Researcher: The target is a hemerythrin-like domain-containing protein from Rhodocyclaceae.

Target sequence: MHDYGIIRFGPQYHVGIAQVDQEHQQLFDIVGRIQHSLEQGGDDAQAEARRAVSELLEYTRTHFASEESLMAAAGYPELATHQDLHQELLHQVSDMEIRVEVGEPSASLDLSRFLANWLINHIQAADRRFGAFCEGRQQG

Starting minibinder: MKFTDKDREILEGLRAIVQEMGILAVRRYLNDGESAEQFQRDAKEVRALREVLDELAEAMEAAQ

Predicted complex (target, then binder):
Amino acid sequence: MHDYGIIRFGPQYHVGIAQVDQEHQQLFDIVGRIQHSLEQGGDDAQAEARRAVSELLEYTRTHFASEESLMAAAGYPELATHQDLHQELLHQVSDMEIRVEVGEPSASLDLSRFLANWLINHIQAADRRFGAFCEGRQQG
Amino acid sequence: MKFTDKDREILEGLRAIVQEMGILAVRRYLNDGESAEQFQRDAKEVRALREVLDELAEAMEAAQ
């Protein structure tokens, strides 16, 4: 496995909620497509990467809404704090999104790396707490 | 009101500071054991500062 600065998503990052784990997998599949497109090069590599970054950001917003909806349905007491984490990420990437849109050469790779690293930390530190909350309710 | 290139540089510097405040607030909560309540206060403060800077940026664009 080659490490191109993007964390390889795998079962060690699963939080135990099938829908959430599937959505996380999809996010990292899109990240992988951005990296692959840029590694292949060619005349269309930057345009393809920019399209995939747009897809990544759209799916990230959809995933956050989906996750928050699951948390609300489960009565997760930390929902509001989790929403604040999601909003802070979206604000943090807004300037990077502009750089991608104007075509800066490294911008698509930089944004995809930033988002992937942020998501892994968020999953391990915050999403796992939601997974544990849901597991505790099933067992209790 | 007119805005200079220096005013735009100052705005961009302030945006960078507020961005770092947000990054650090998340890090303190997720990795350094800070409470959820403190993070919520920090996030609210960062959001409010961003809104002020966004309004100022809009005023600068309207005045060019």

The structures and binding effects are all predicted rather than measured, so they may be mistaken.

Is the binder's F39H variant predicted to bind worse than the starting design?

Modeller: Yes, far worse. F39, on the binder's second helix, rests against the target's T81, D84 and L85. With histidine, no reliable binding arrangement emerges. A smaller, more polar ring is probably a poor cover for the hydrophobic L85. The starting design remains the parent.

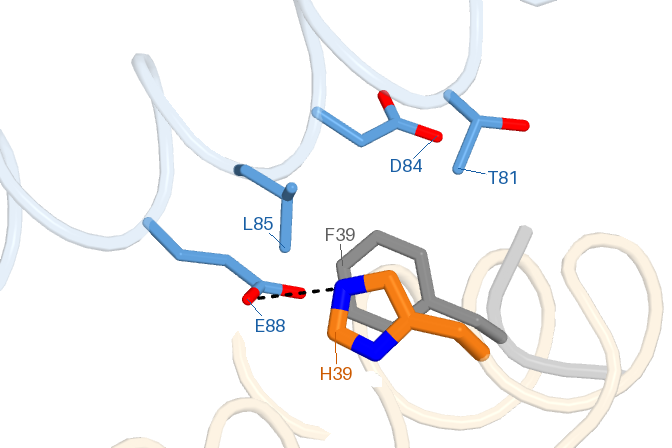
F39H beside target T81, D84, L85 and E88, with the old side chain gray, the new one orange and target residues blue. Only one of the repeated predictions is pictured each time, with dashes for its possible hydrogen bonds; some don't hold up in repeat predictions, and the text doesn't count them.

Researcher: Does A43L give the target a stronger partner?

Modeller: Yes, a stronger one is predicted. On the second helix, alanine reaches only target D84, whereas leucine also reaches E88. It plausibly fills space along the carbon portions of those acidic side chains. Although binder A36 loses touch with T81, and F39 with D84, this variant becomes the parent.

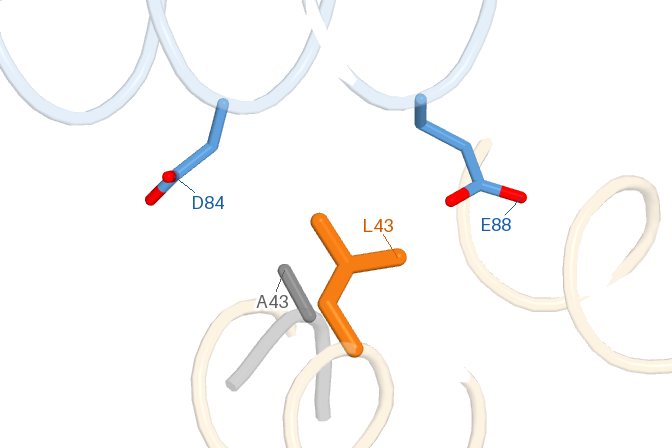
A43L with target D84 and E88.

Researcher: Do Q19F, L30E and D32E together weaken the interaction?

Modeller: No, the modelled interaction tightens. On the first helix, Q19 touches target Q92 and hydrogen-bonds to its backbone. Phenylalanine gives up that bond but spreads across Q92, D95, M96 and F114, a partly hydrophobic patch suited to a ring. E30 keeps leucine's contacts with target L85 and A125, reaches A126, and adds a hydrogen bond to H122 and a backbone one with R129. Binder loop position 32 makes no lasting contact either way. The credit can't be divided here, and all three carry forward.

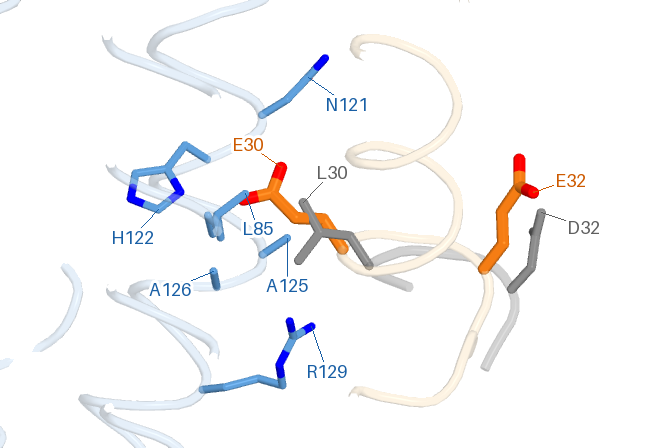
L30E and D32E, with target L85, N121, H122, A125, A126 and R129.

Researcher: Is the variant with I23L, F39K and Q40R worse at binding than this new parent?

Modeller: Yes, it is predicted to be far worse. L23 touches target Q92 and F114 just as isoleucine does. R40 trades hydrogen bonds to target T81 and D84 for contact with T81 and a salt bridge to D84. K39 abandons phenylalanine's hold on T81 and L85 and puts a positive charge near the target's R129. That seems the likeliest cause, though it isn't isolated.

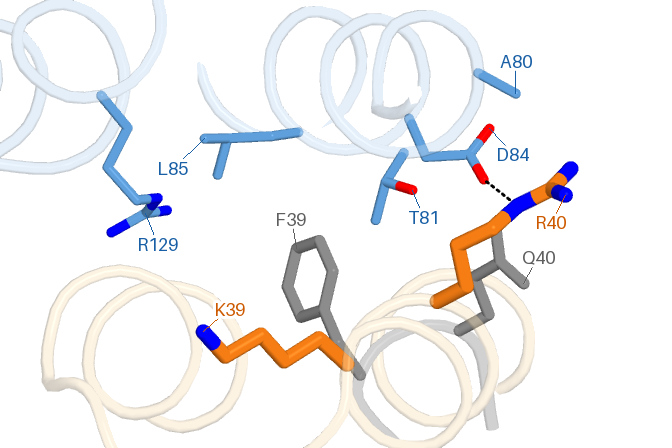
Q40R and F39K, with target A80, T81, D84, L85 and R129.

Researcher: Would E30M make a stronger partner for the target?

Modeller: No, a weaker one is expected. Methionine still lies against target L85, H122 and A125 and picks up N121, but the A126 contact and the hydrogen bonds with H122 and R129 disappear. This site appears to reward a polar tip as well as packing.

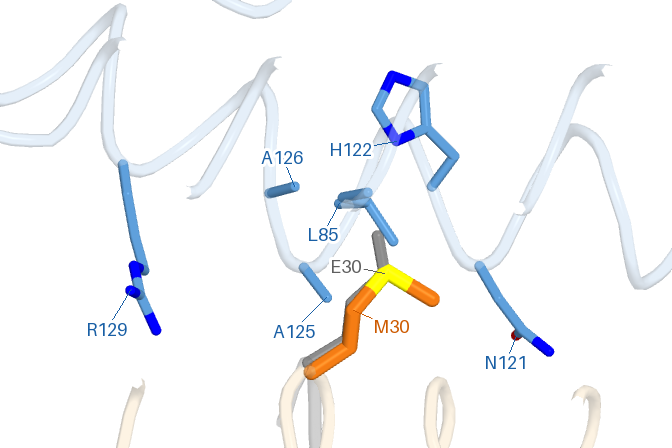
E30M amid target L85, N121, H122, A125, A126 and R129.

Researcher: Does combining F19N, E30L and L43A weaken the interaction?

Modeller: Yes, the prediction is a large weakening. N19 replaces the ring's broad contact with a hydrogen bond to target D95. L30 keeps only target L85 and A125, and A43 no longer holds D84 or E88. The binder loses contact at each site, so no single substitution can take the blame.

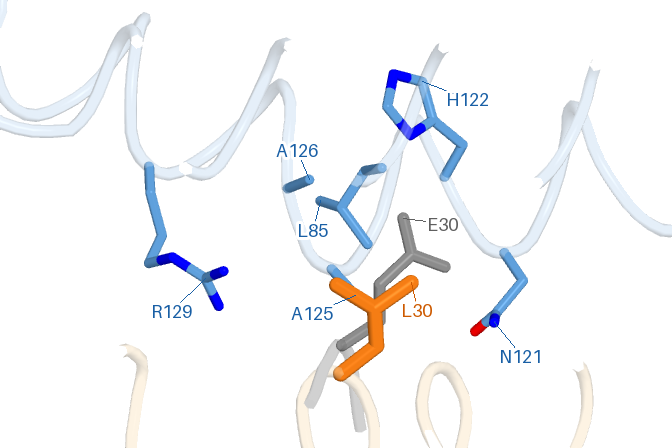
E30L with target L85, N121, H122, A125, A126 and R129.

Researcher: Is the F39L variant a worse binder than the parent?

Modeller: Yes, worse in the prediction. Leucine retains target L85 but loses T81, and the neighbouring binder Q40 loses its hydrogen bond to D84. Hydrophobic character alone seems insufficient, and the ring's breadth probably matters.

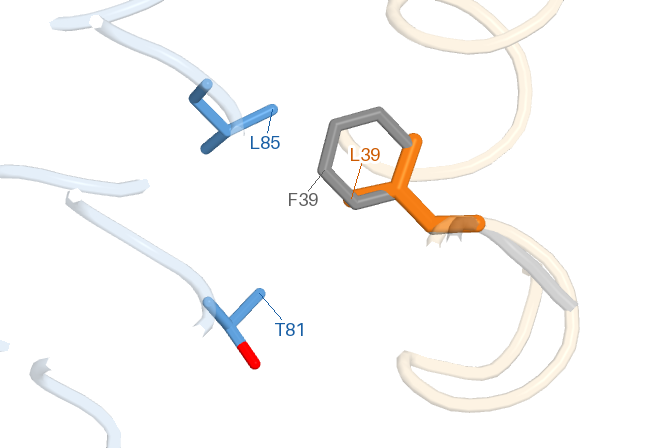
F39L next to target T81 and L85.

Researcher: Does the target gain a stronger partner with G22H?

Modeller: No, a much weaker one is predicted. G22, on the first helix, only grazes target E88 and Q92, and the histidine variant has no dependable placement on the target. Glycine may let the helices approach closely, leaving no room for a ring.

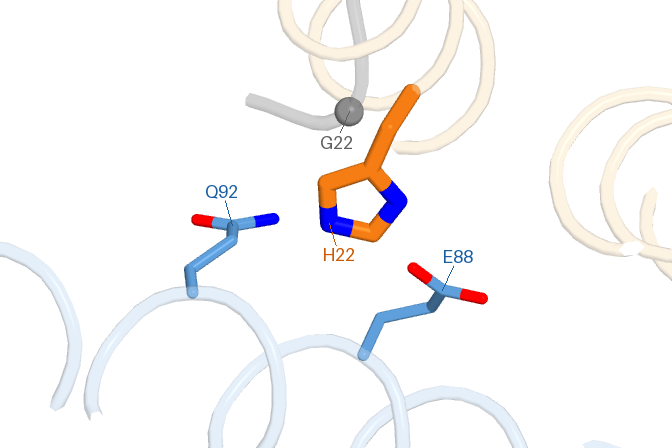
G22H facing target E88 and Q92.

Researcher: Do E30W and L43R weaken the interaction?

Modeller: Yes, the computed interaction is much weaker. Tryptophan lies against target W118, N121, H122 and A125, but loses L85, A126 and glutamate's hydrogen bonds. R43 keeps leucine's contacts with target D84 and E88, adding salt bridges to both and a hydrogen bond to D84's backbone. Those attractive pairings don't rescue the variant, perhaps because the loss at position 30 outweighs them.

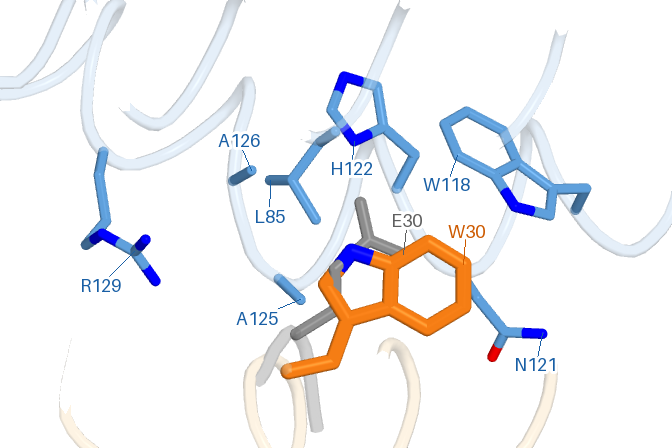
E30W with target L85, W118, N121, H122, A125, A126 and R129.

Researcher: Does the variant carrying V26L, Y29K and F39M bind worse?

Modeller: Yes, far worse as modelled. In the parent, binder V26, Y29 and F39 all gather around target L85, with V26 also touching E88 and both rings touching T81. The variant sits differently: L26 meets target I6, E39 and L109, M39 meets target E39, and K29 has no stable partner. Altering the whole cluster probably removes what anchors the original arrangement.

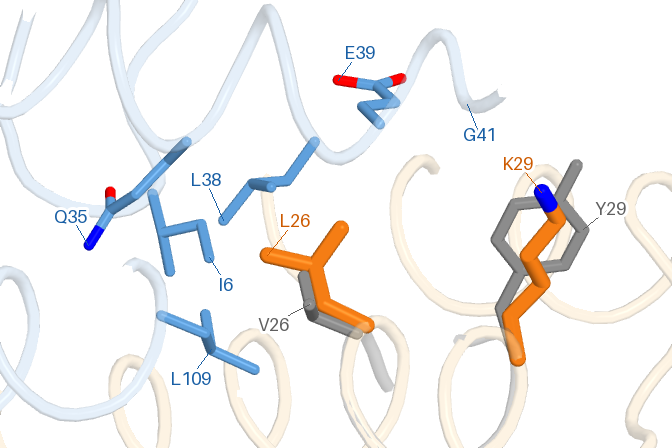
V26L and Y29K, with the old binder laid onto the new pose, near target I6, Q35, L38, E39, G41 and L109.

Researcher: Do I23V and N31M give the target a stronger partner?

Modeller: Yes, the predicted partner is stronger. Both sit on the first helix. The shorter V23 keeps target F114 and lets go of Q92. N31 only brushes target A125, whereas methionine settles against N121. A snugger fit at 23 or the added reach at 31 could be responsible. Both substitutions join the parent.

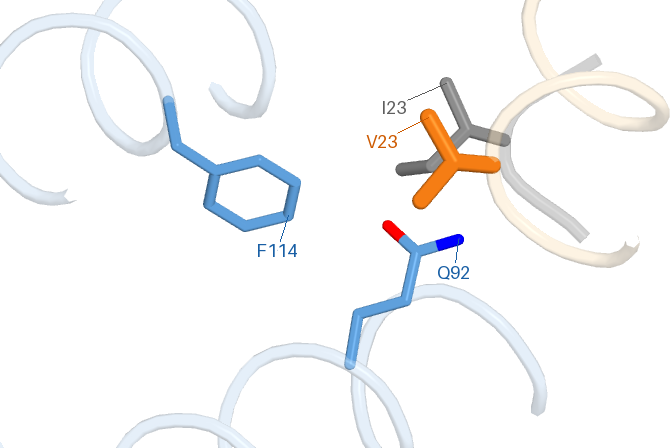
I23V with target Q92 and F114.

Researcher: Is the interaction weakened by R27Y, M31L and F39K?

Modeller: Yes, greatly, according to the prediction, and no trustworthy arrangement emerges. In the parent, R27 scarcely meets target M1, while M31 rests on N121 and F39 on T81 and L85. Lysine at 39 is again a suspect, though the other substitutions may contribute.

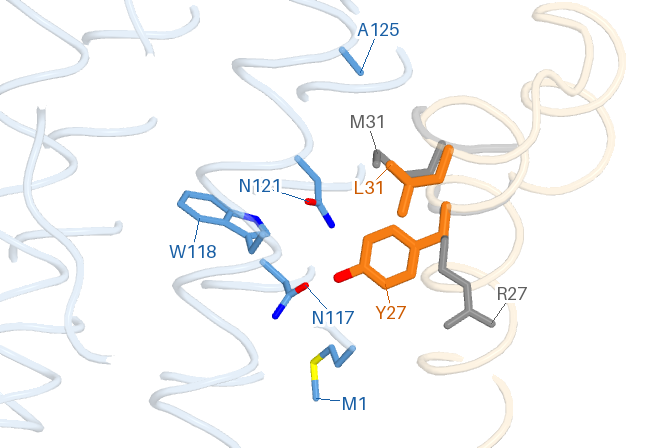
R27Y and M31L, with the variant laid onto the parent's pose, near target M1, N117, W118, N121 and A125.

Researcher: Is the F19Y, E30S and L43R variant worse at binding?

Modeller: Yes, it is expected to be far worse. Its placement is too uncertain to assign contacts. Tyrosine adds a hydroxyl to the ring that lies by target M96 and F114, serine may be too short to reach H122, and arginine replaces the leucine against D84 and E88. Any of these could matter.

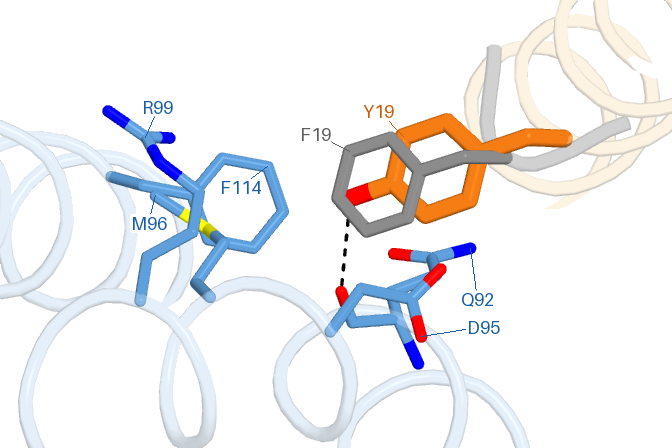
F19Y with target Q92, D95, M96, R99 and F114.

Researcher: Would F19N and E30L, with L43 left in place, make a stronger partner?

Modeller: No, a far weaker one is predicted. N19 hydrogen-bonds to target D95 and makes a backbone hydrogen bond with Q92, but leaves M96 and F114. L30 keeps target L85 and A125 while losing H122, and binder V23 slips off F114. Even with L43 present, the new polar bonds apparently can't repay these losses.

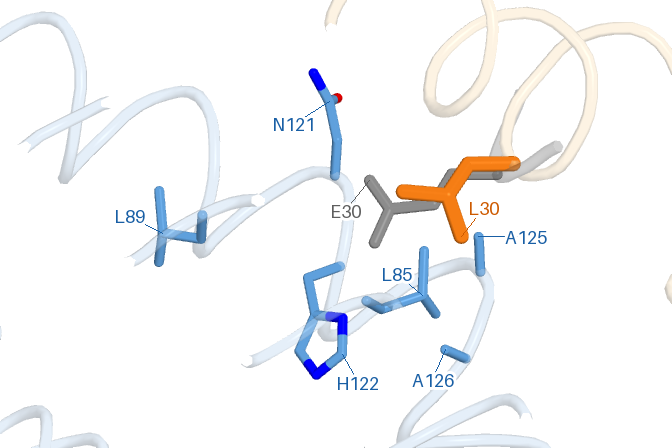
E30L among target L85, L89, N121, H122, A125 and A126.

Researcher: Do R27Y and E58D weaken the interaction?

Modeller: No, the modelled interaction is essentially unaffected. Binder position 27 swaps a glancing contact with target M1 for one with N121, and position 58, on the second helix, has no steady contact before or after. This suggests R27Y isn't the main problem in its earlier combination with M31L and F39K. The parent stays unchanged.

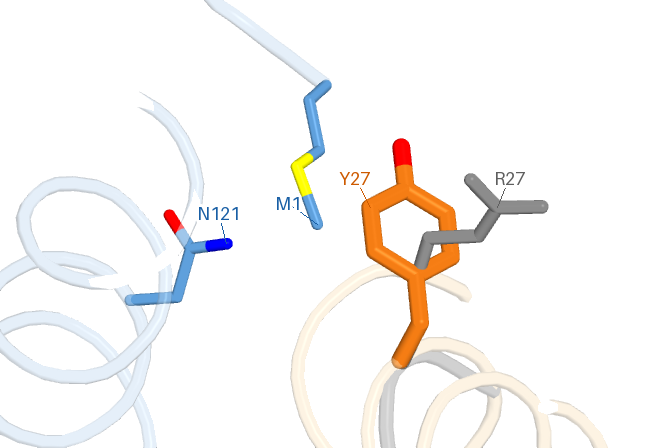
R27Y with target M1 and N121.

Researcher: With V23 and M31 now present, is F39L worse at binding than the parent?

Modeller: Yes, it is again predicted to be worse. Leucine keeps target L85 and loses T81. Binder Q40 and R47 also lose hydrogen bonds to D84 and Q87 respectively, and F19 loses contact with D95. The ring at 39 may help position the wider interface.

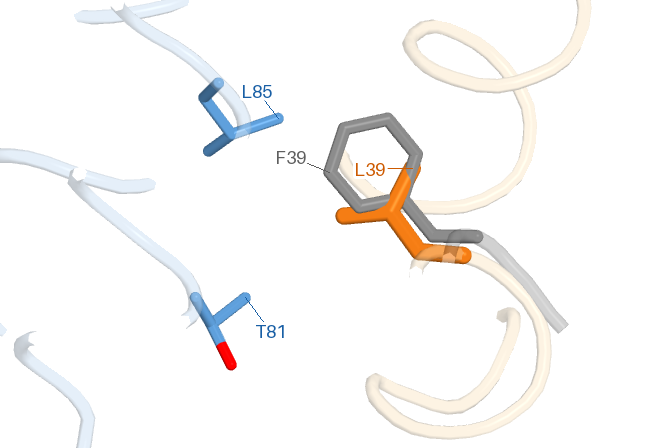
F39L beside target T81 and L85.

Researcher: Does R41K offer the target a stronger partner?

Modeller: No, an equivalent one is expected. Neither side chain at this second-helix position engages the target consistently, and the charge is conserved. The parent keeps arginine.

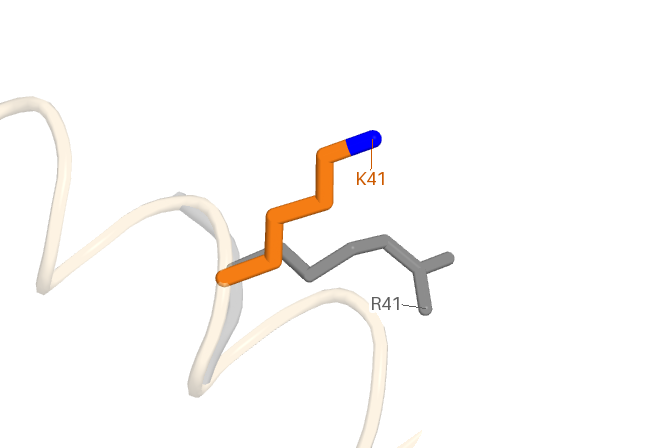
R41K, with no target residue close enough to be drawn.

Researcher: Does pairing E9A with A36P weaken the interaction?

Modeller: No, the predicted interaction is about the same. Binder position 9, on the first helix, makes no persistent contact either way, and P36 touches target T81 as alanine does. Proline often disrupts helices, but is probably tolerated here because it sits near the start of the second one. Neither substitution is kept.

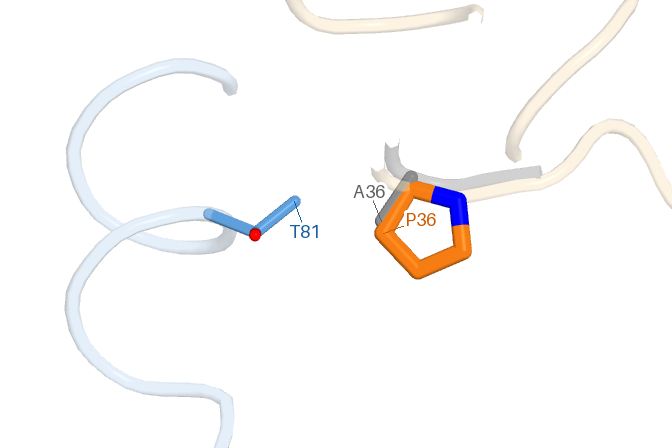
A36P next to target T81.

Researcher: Which design is best overall?

Modeller: The one carrying Q19F, I23V, L30E, N31M, D32E and A43L. It is predicted to bind far better than the starting design, with a confidently modelled interface.

Final sequence: MKFTDKDREILEGLRAIVFEMGVLAVRRYEMEGESAEQFQRDLKEVRALREVLDELAEAMEAAQ

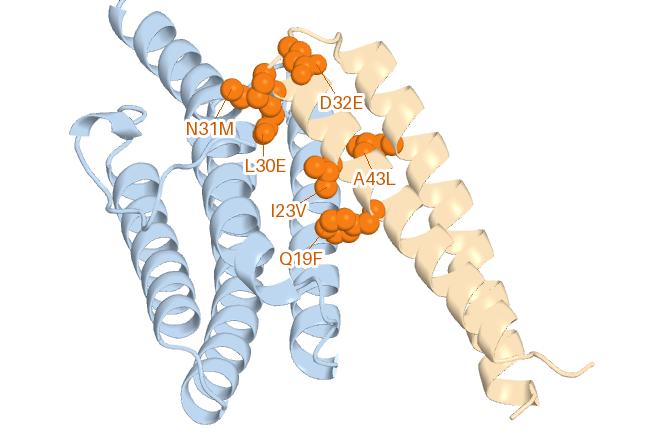
The final complex, with the target pale blue, the binder pale orange and side chains that differ from the start as orange spheres.

Researcher: What does this target want from a binder?

Modeller: The predictions favor a hydrophobic cluster around target L85, made of binder V26, Y29 and F39, with the rings also covering T81. Phenylalanine at 39 beats both histidine and leucine. They also favor glutamate at 30, which packs while hydrogen-bonding to target H122, and leucine at 43, against D84 and E88.

The best design places phenylalanine at 19 and valine at 23 by target F114, and methionine at 31 on N121, though these are only ever changed in combinations. Binder Q40, R47 and R50 supply polar contacts to target T81, D84, Q87, E88 and H91.

The predictions argue against bulk at 22, a smaller side chain at 39, and losing the polar tip at 30. Less directly, they disfavor positive charge at 39, near target R129, and exchanging the ring at 19 for a small polar group. Positions 9, 27, 36, 41 and 58 appear tolerant of the substitutions tried, with no predicted gain.